The starting design is a 63-residue minibinder whose two helices rest against molybdenum cofactor guanylyltransferase from Enterobacterales, mostly on the enzyme's loops.

Target sequence: MISGIILAGGAGERMNGKDKGLVQWHGKALIDHVIVYLAPQVSHLAINANRNITLYQERGLPVIQDKVQSLLGPLAGIEVGLEAIKTEWLAVAPCDSPLFPNDYVQRLYEFTQHNTLALSWVRQNGQDHPLFCLIHRELRNDLHDFLHLQGRRKVLDFFESHGSAMEFSEELPLFANFNDEESLK

Starting binder: SEMEELRRRLDRLKRRVDELAKQGKDVGEALKYEYALKEYIKQGDVAKAKKAAEKLEELANAL

The predicted pose of the binder on its target:
Amino acid sequence: MISGIILAGGAGERMNGKDKGLVQWHGKALIDHVIVYLAPQVSHLAINANRNITLYQERGLPVIQDKVQSLLGPLAGIEVGLEAIKTEWLAVAPCDSPLFPNDYVQRLYEFTQHNTLALSWVRQNGQDHPLFCLIHRELRNDLHDFLHLQGRRKVLDFFESHGSAMEFSEELPLFANFNDEESLK
Amino acid sequence: SEMEELRRRLDRLKRRVDELAKQGKDVGEALKYEYALKEYIKQGDVAKAKKAAEKLEELANAL
Repeated sequence: MISGIILAGGAGERMNGKDKGLVQWHGKALIDHVIVYLAPQVSHLAINANRNITLYQERGLPVIQDKVQSLLGPLAGIEVGLEAIKTEWLAVAPCDSPLFPNDYVQRLYEFTQHNTLALSWVRQNGQDHPLFCLIHRELRNDLHDFLHLQGRRKVLDFFESHGSAMEFSEELPLFANFNDEESLK
Repeated sequence: SEMEELRRRLDRLKRRVDELAKQGKDVGEALKYEYALKEYIKQGDVAKAKKAAEKLEELANAL
């Protein structure tokens, strides 16, 4: 069994205060597109958010806030996810990337098992998409130390020390962040 | 031009996908090809854009 978390607490707050996960695309919020296609891939699903908590709760999923009010980036959301799960594995997706394969979690899981890894993330056409990742709960203390004792926040710095990218061979351009109006048109 | 025709085709297909979504249809696979078509047009890749448009239309017709 694998738990999932959707990261909705990050860069939108720092840039302009608008939650990108709540921006509409084809009649649904971006996060709702992500929920529809991630929920079937996991046993439990939660949302990481630090603002608009009630709005995210209306989707009927648990909402988990970061441990500290200073915004430490997406690894802080992953940390609280690892602290909350009852399963061994946490699958992660960003709230503003609505296009991804319906089996990416299982494929990352199989990759971790074949290669004896505690962490894997998506790479496509040489581009890393690290917020599409799978991480074992055993890394919780290492992540805590990275964030809070070492004061480091770069996702790939942590990931490259503890795991490996899996190349996804899909021809279509997937995993893209919808972070501007051109993406939404 | 072929590229201008593809841009018009994308506009029509976007409206069609939006209508299907409003009807409650599962447009997730179609949206992948809509995004791909947009990106291939932006790149000027006519061959990939034509293939993506054909697949998007097939998916929409099947819904």

The binder's second helix makes most of the contacts. Its Tyr35 lies against target Leu99, Pro173, Ala176 and Phe178, its Leu31 meets target Trp25 and His26, and its Glu34 hydrogen-bonds to that histidine. The first helix adds contacts through Lys14 and Val17.

All structures and binding effects here are computed, not measured. Each candidate mutates the parent, the best binder so far, and replaces it only by doing better.

## Candidate 1: D18E + A36R

In the starting binder, Asp18 grazes target His26 and Ala36 rests against target Pro173. D18E + A36R seems to diminish predicted affinity sharply. The model no longer places the binder with confidence, so there are no new contacts to read. Arginine may be too bulky beside the proline, but either mutation could be responsible.

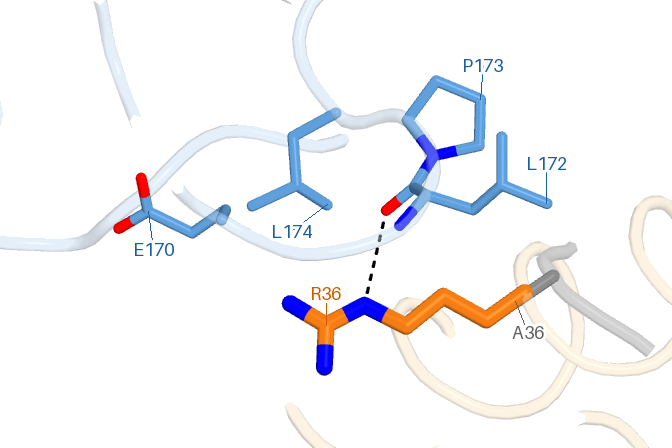
A36R near target Leu172, Pro173 and Leu174, with the old side chain in gray, the new one in orange and target residues in blue. Throughout, dashed lines are the polar contacts of just the one model drawn; the discussion ignores those that don't recur across predictions.

## Candidate 2: A21V + K38I + Y40D

Binder Ala21 brushes target His26, Lys38 hydrogen-bonds to the backbone of target Glu182 and Lys185, and Tyr40 leans on target Pro173. If you make these three mutations, predicted binding stays about the same, and the parent is kept.

Val21 and Ile38 touch the target only lightly, and Asp40 has no lasting contact. New interactions elsewhere, including a salt bridge from binder Lys42 to target Asp180, may offset the losses.

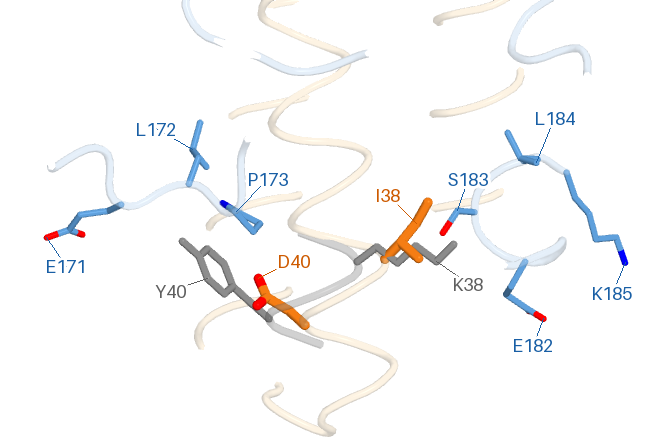
K38I and Y40D with target Pro173, Glu182, Ser183 and Lys185.

## Candidate 3: G28R + E39V

Binder Gly28 hydrogen-bonds through its backbone to target Tyr37, while Glu39 sits against target Pro173. G28R + E39V is classed as affinity-enhancing in the model and becomes the parent.

Arg28 keeps the backbone bond and lays its long side chain against target Val36 and Tyr37, though binder Asp26 loses its bond to that tyrosine. Val39 gives the proline a nonpolar neighbor in place of a charged one. Either change could account for the gain.

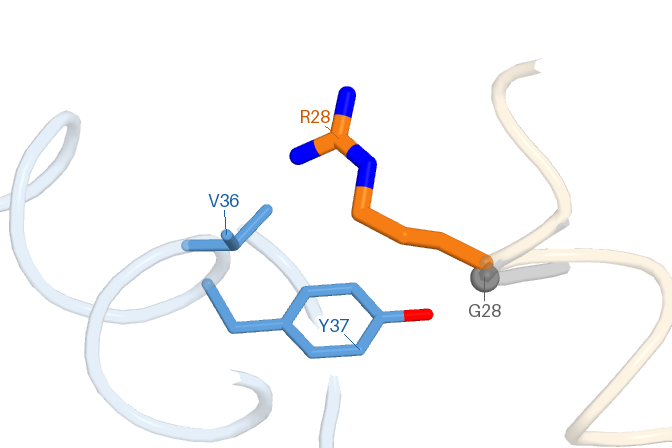
G28R beside target Val36 and Tyr37.

## Candidate 4: K38Y

In this parent, Lys38 hydrogen-bonds to the backbone of target Glu182, Ser183 and Lys185. The computed outcome of K38Y is a more stable complex, making this the new parent.

Tyr38 lies along target Asp180, Glu182 and Ser183 and hydrogen-bonds to Asp180. Binder Lys14 also picks up the Glu182 backbone. A broad ring probably covers this stretch better than a flexible lysine, even with acidic residues nearby.

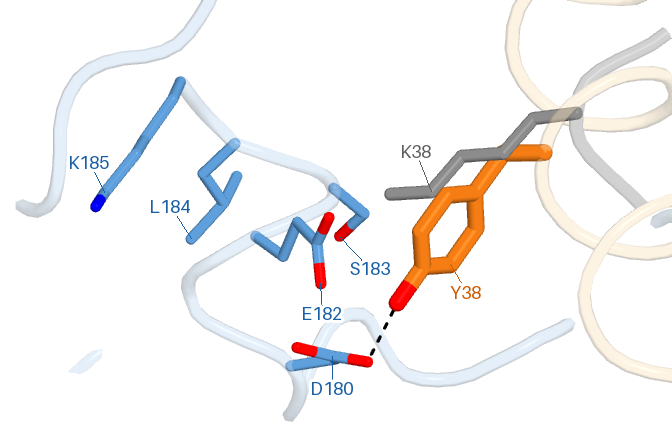
K38Y with target Asp180, Glu182, Ser183 and Lys185.

## Candidate 5: R28V + A36Y

Binder Arg28 contacts target Val36 and Tyr37, and Ala36 sits against target Pro173. The R28V + A36Y variant is predicted to bind worse.

Val28 still touches Tyr37 but loses Val36 and the backbone bond. Tyr36 reaches target Leu172 as well as Pro173, yet binder Tyr33 loses Leu172 and Lys32 loses target Leu174. The new ring may be displacing its neighbors, although losing the arginine could matter just as much.

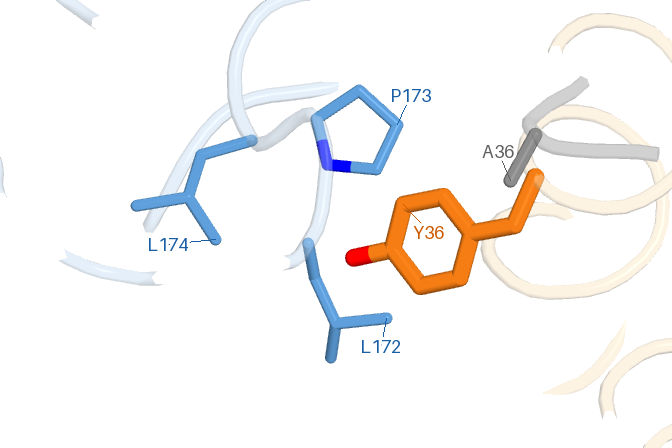
A36Y beside target Leu172, Pro173 and Leu174.

## Candidate 6: K32Y + Y35F

Binder Lys32 lies against target Tyr37 and Leu174, while Tyr35 touches target Leu99, Pro173, Ala176, Phe178 and Ser183. In summary, K32Y + Y35F is a predicted setback.

Tyr32 contacts Leu99 and Leu174 and hydrogen-bonds to the backbone of target Phe100. However, Phe35 loses Pro173 and Ser183, and binder Arg28 loses its bond to Tyr37. The missing hydroxyl may leave the site less well filled, or the ring at 32 may shift the helix.

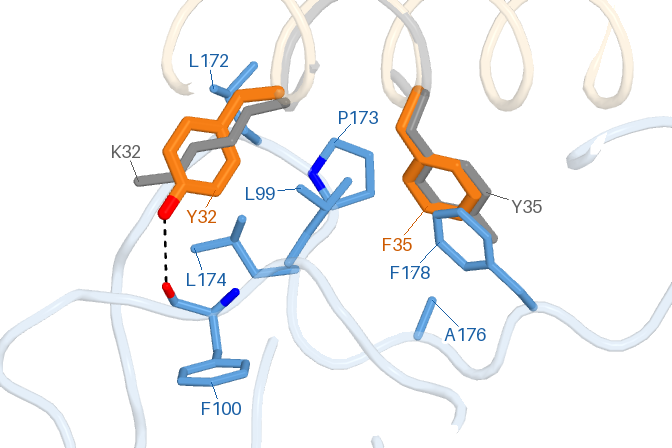
K32Y and Y35F with target Leu99, Phe100, Pro173, Leu174 and Phe178.

## Candidate 7: K14R + D18S + K22A

On the binder's first helix, Lys14 hydrogen-bonds to the backbone of target Glu182, Asp18 now bonds to target His26, and Lys22 has no regular partner. The trio seems to enhance predicted affinity and is carried forward.

Arg14 keeps the backbone bond and adds contact with target Lys185. Ser18 holds His26 with a small, uncharged side chain, while Ala22 stays clear of the target. The arginine's extra reach is one plausible contributor, but the three effects cannot be separated.

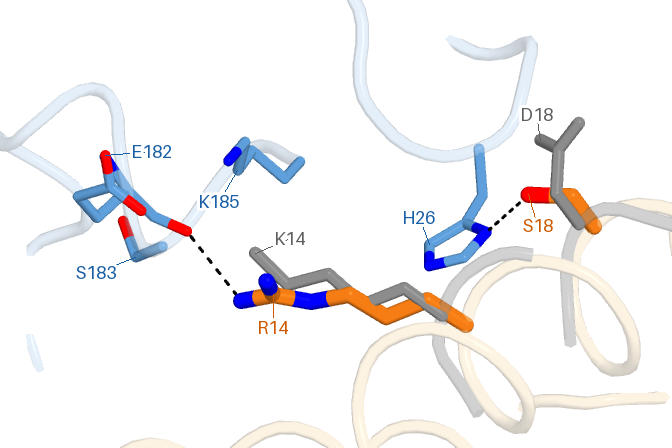
K14R and D18S with target His26, Glu182 and Lys185.

## Candidate 8: V27I + R28Y + K32Q

Binder Val27 makes no consistent contact, Arg28 meets target Val36 and Tyr37, and Lys32 meets target Tyr37 and Leu174. Make all three mutations and modelled binding stays put, so the parent stands.

Ile27 skims target His26, and Gln32 retains Leu174. Tyr28 lies against Tyr37 and hydrogen-bonds to the backbone of target Phe100. Like arginine, tyrosine is long and has a polar tip, which may explain why it is tolerated here.

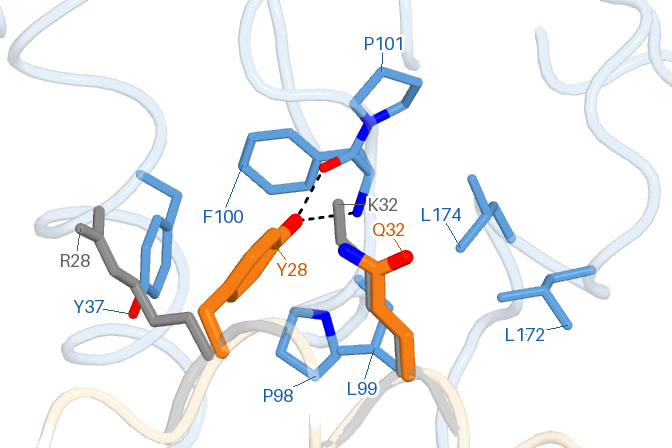
R28Y and K32Q with target Tyr37, Phe100 and Leu174.

## Candidate 9: R28F + L31I

Binder Arg28 covers target Val36 and Tyr37, and Leu31 nestles against target Trp25 and His26. The model classes R28F + L31I as affinity-reducing.

Phe28 touches only Tyr37 and has no polar tip to offer. Ile31 keeps Trp25 but trades His26 for target Leu99, and binder Lys32 slips off Tyr37. Isoleucine branches closer to the backbone than leucine, so shape may matter at 31 as well as hydrophobicity.

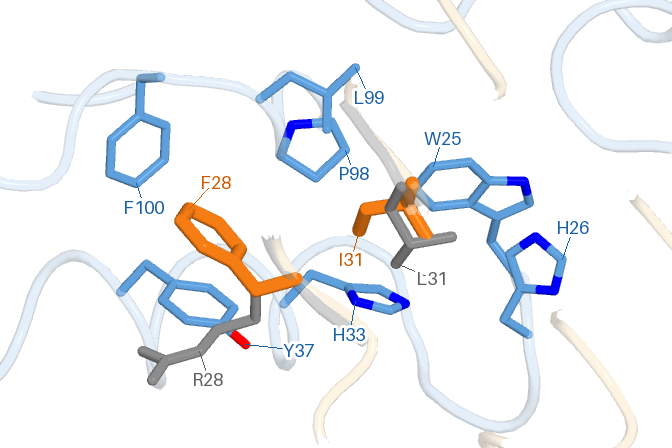
R28F and L31I with target Trp25, His26, Tyr37 and Leu99.

## Candidate 10: R28T + Y35W

Binder Arg28 contacts target Val36 and Tyr37, while Tyr35 occupies the site around target Leu99 and Phe178. The predicted outcome of R28T + Y35W is a much less stable complex.

Thr28 keeps only a contact with Tyr37. Trp35 retains all of the tyrosine's partners and adds a hydrogen bond to the backbone of target Pro173. The contacts alone do not explain so large a drop, though the bigger ring may fit awkwardly.

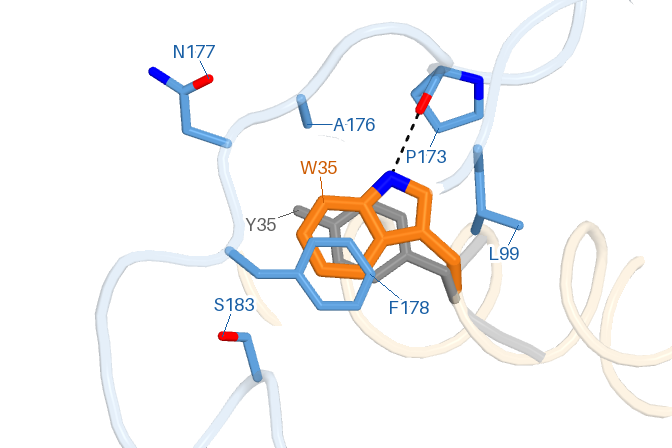
Y35W among target Leu99, Pro173, Ala176, Phe178 and Ser183.

## Candidate 11: S18Y

Binder Ser18 hydrogen-bonds to target His26. The S18Y variant is expected to bind the target less well.

Tyr18 presses against the histidine without that bond. Binder Glu34 loses its close packing with His26, and Arg28 loses its backbone bond to target Tyr37. Since this mutation comes alone, it suggests that a large ring at 18 crowds the arrangement around the histidine.

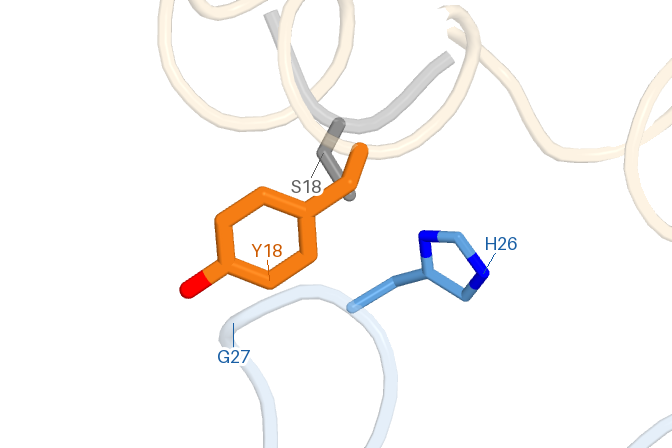
S18Y beside target His26 and Gly27.

## Candidate 12: E34D

Binder Glu34 both lies against target His26 and hydrogen-bonds to it. E34D amounts to a major setback for predicted binding.

Asp34 hardly reaches the histidine. The charge is unchanged and the side chain is just one methylene shorter, so glutamate's length is probably what lets it form the bond while staying snug against the ring.

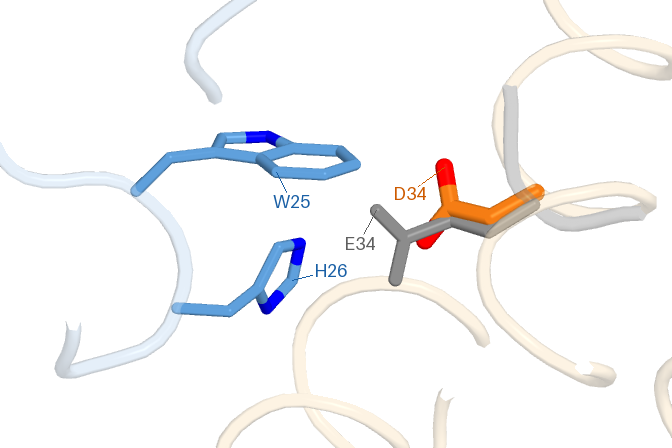
E34D beside target Trp25 and His26.

## Candidate 13: R14V + R28F + E34D

Binder Arg14 engages target Glu182 and Lys185, Arg28 meets target Val36 and Tyr37, and Glu34 holds target His26. Together, the mutations seem to diminish computed affinity greatly.

Val14 loses the backbone bond to Glu182, and Phe28 touches only Tyr37. Asp34 does hydrogen-bond to His26 this time, but lacks glutamate's packing. E34D was very costly alone and may explain much of the drop, which hints that the bond by itself is not enough.

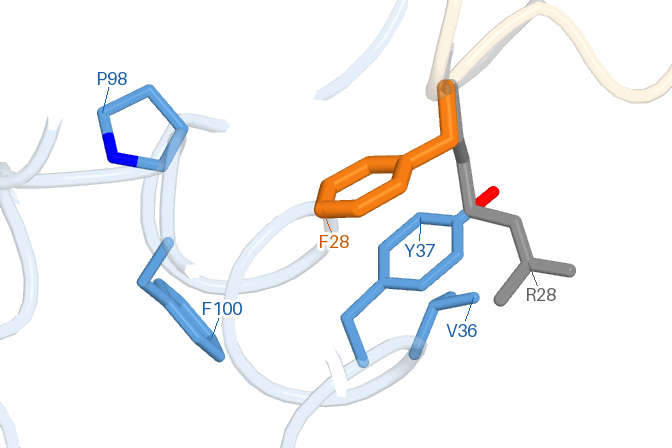
R28F with target Val36, Tyr37 and Phe100.

## Candidate 14: Y35F + A36E

Binder Tyr35 spans the site from target Leu99 to Ser183, and Ala36 adjoins target Pro173. If you make Y35F + A36E, predicted binding goes down steeply.

Phe35 again loses Ser183. Glu36 touches target Leu172 and Pro173, putting a charge against nonpolar side chains, where shedding water is probably costly. All three larger replacements for Ala36 have come in losing candidates, though never alone.

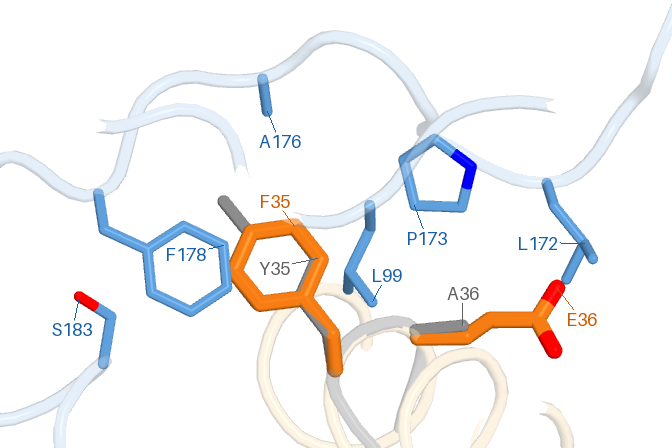
Y35F and A36E with target Leu99, Leu172, Pro173, Phe178 and Ser183.

## Candidate 15: K32L + Y35K

Binder Lys32 rests against target Tyr37 and Leu174, and Tyr35 fills its mostly nonpolar site nearby. K32L + Y35K is classed as strongly affinity-reducing in the model.

Leu32 only grazes target Leu99 and Leu174. Lys35 finds the backbone of target Asn177 but loses Pro173 and Ser183, while binder Arg28 gives up target Val36 and its bond to Tyr37. A thin, charged chain is probably a poor substitute for the ring at 35.

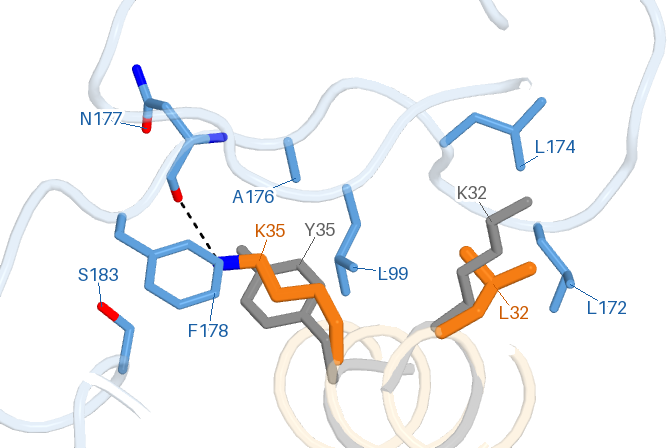
K32L and Y35K with target Leu99, Leu174, Asn177 and Phe178.

## Candidate 16: K32M + Y38L

Binder Lys32 contacts target Tyr37 and Leu174. Tyr38 hydrogen-bonds to target Asp180 and lies along Glu182 and Ser183. The modelled outcome of K32M + Y38L is a stabilized complex, and it becomes the parent.

Met32 keeps Leu174, a natural partner for an unbranched, nonpolar chain. Leu38 keeps Glu182 and Ser183 without the hydrogen bond. Binder Arg7 and Lys42 gain salt bridges to Glu182, while Arg28 exchanges Val36 and its Tyr37 bond for a bond to the backbone of target Phe100. The gain may owe as much to these rearrangements as to either new side chain.

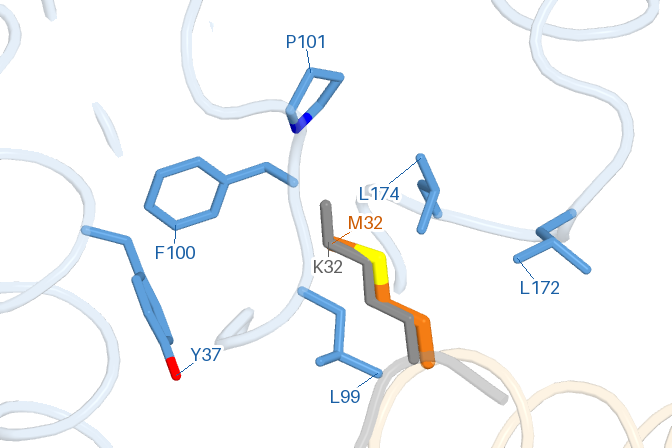
K32M with target Tyr37, Leu99 and Leu174.

## Candidate 17: R28S + L31G

Binder Arg28 now lies against target Tyr37 and hydrogen-bonds to target Asn102 and the Phe100 backbone. Leu31 contacts target Trp25 and His26. The R28S + L31G variant is predicted to bind far worse.

Ser28 touches Tyr37 but makes neither bond, and Gly31 leaves only faint contact with Trp25 and target Leu99. Removing the leucine probably opens a gap, and glycine may also loosen the helix.

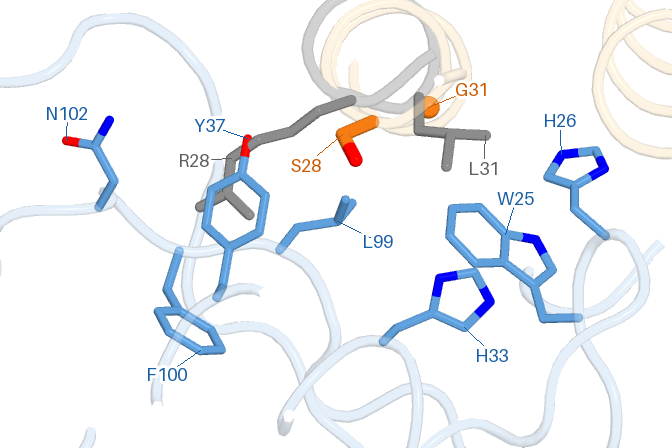
R28S and L31G with target Trp25, His26, Tyr37, Phe100 and Asn102.

## Candidate 18: A21Q + R28L

Binder Ala21 brushes target His26, while Arg28 engages target Tyr37, Phe100 and Asn102. Overall, A21Q + R28L is a step back in predicted binding.

Gln21 makes only glancing contact with target His26, Lys28 and His33. Leu28 keeps Tyr37 but loses both of arginine's hydrogen bonds. Binder Asp26 regains its bond to Tyr37, which apparently does not compensate.

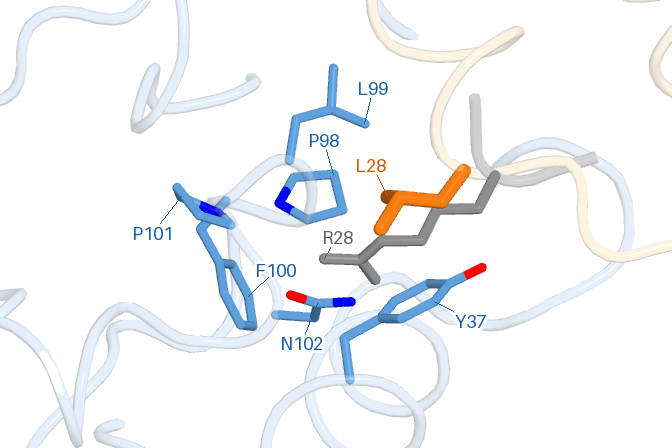
R28L with target Tyr37, Phe100 and Asn102.

## What this target wants

The best design is candidate 16, which carries K14R + D18S + K22A + G28R + K32M + K38L + E39V relative to the start. It is predicted to bind far better than the starting design, with a confidently modelled interface.

Final binder: SEMEELRRRLDRLRRRVSELAAQGKDVREALMYEYALLVYIKQGDVAKAKKAAEKLEELANAL

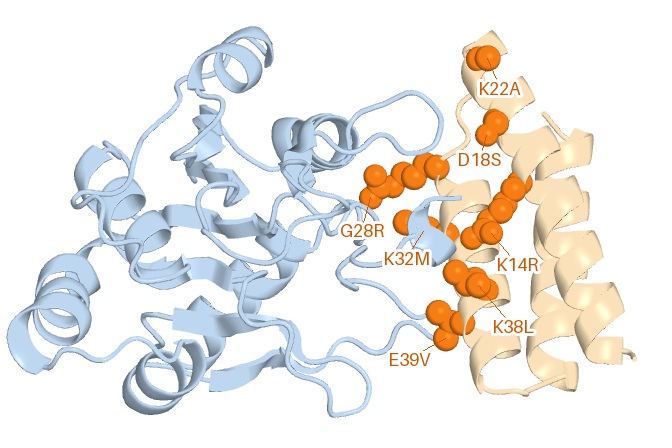
The final complex, with the target in pale blue, the binder in pale orange and side chains that differ from the start as orange spheres.

The predictions favor a largely nonpolar center on the binder's second helix: Leu31 against target Trp25 and His26, Met32 against Leu174, Tyr35 in the site around Leu99 and Phe178, and compact Ala36 and Val39 against Pro173. At binder position 38, tyrosine improves on lysine, and leucine also works alongside Met32.

Around that center, they favor polar side chains of the right length. Target His26 is best served by binder Glu34 and a small hydrogen-bonding residue such as Ser18. Binder position 28 suits a long side chain with a polar tip, with arginine favored and tyrosine tolerated in one combination. Binder Arg7, Arg14 and Lys42 engage the stretch from target Asp180 to Lys185.

The clearest things to avoid, each tested alone, are shortening Glu34 to aspartate and putting a bulky tyrosine at 18. The predictions also disfavor replacing Tyr35 or Leu31, enlarging Ala36, and placing a short or purely nonpolar side chain at 28, although that evidence comes from combined mutations.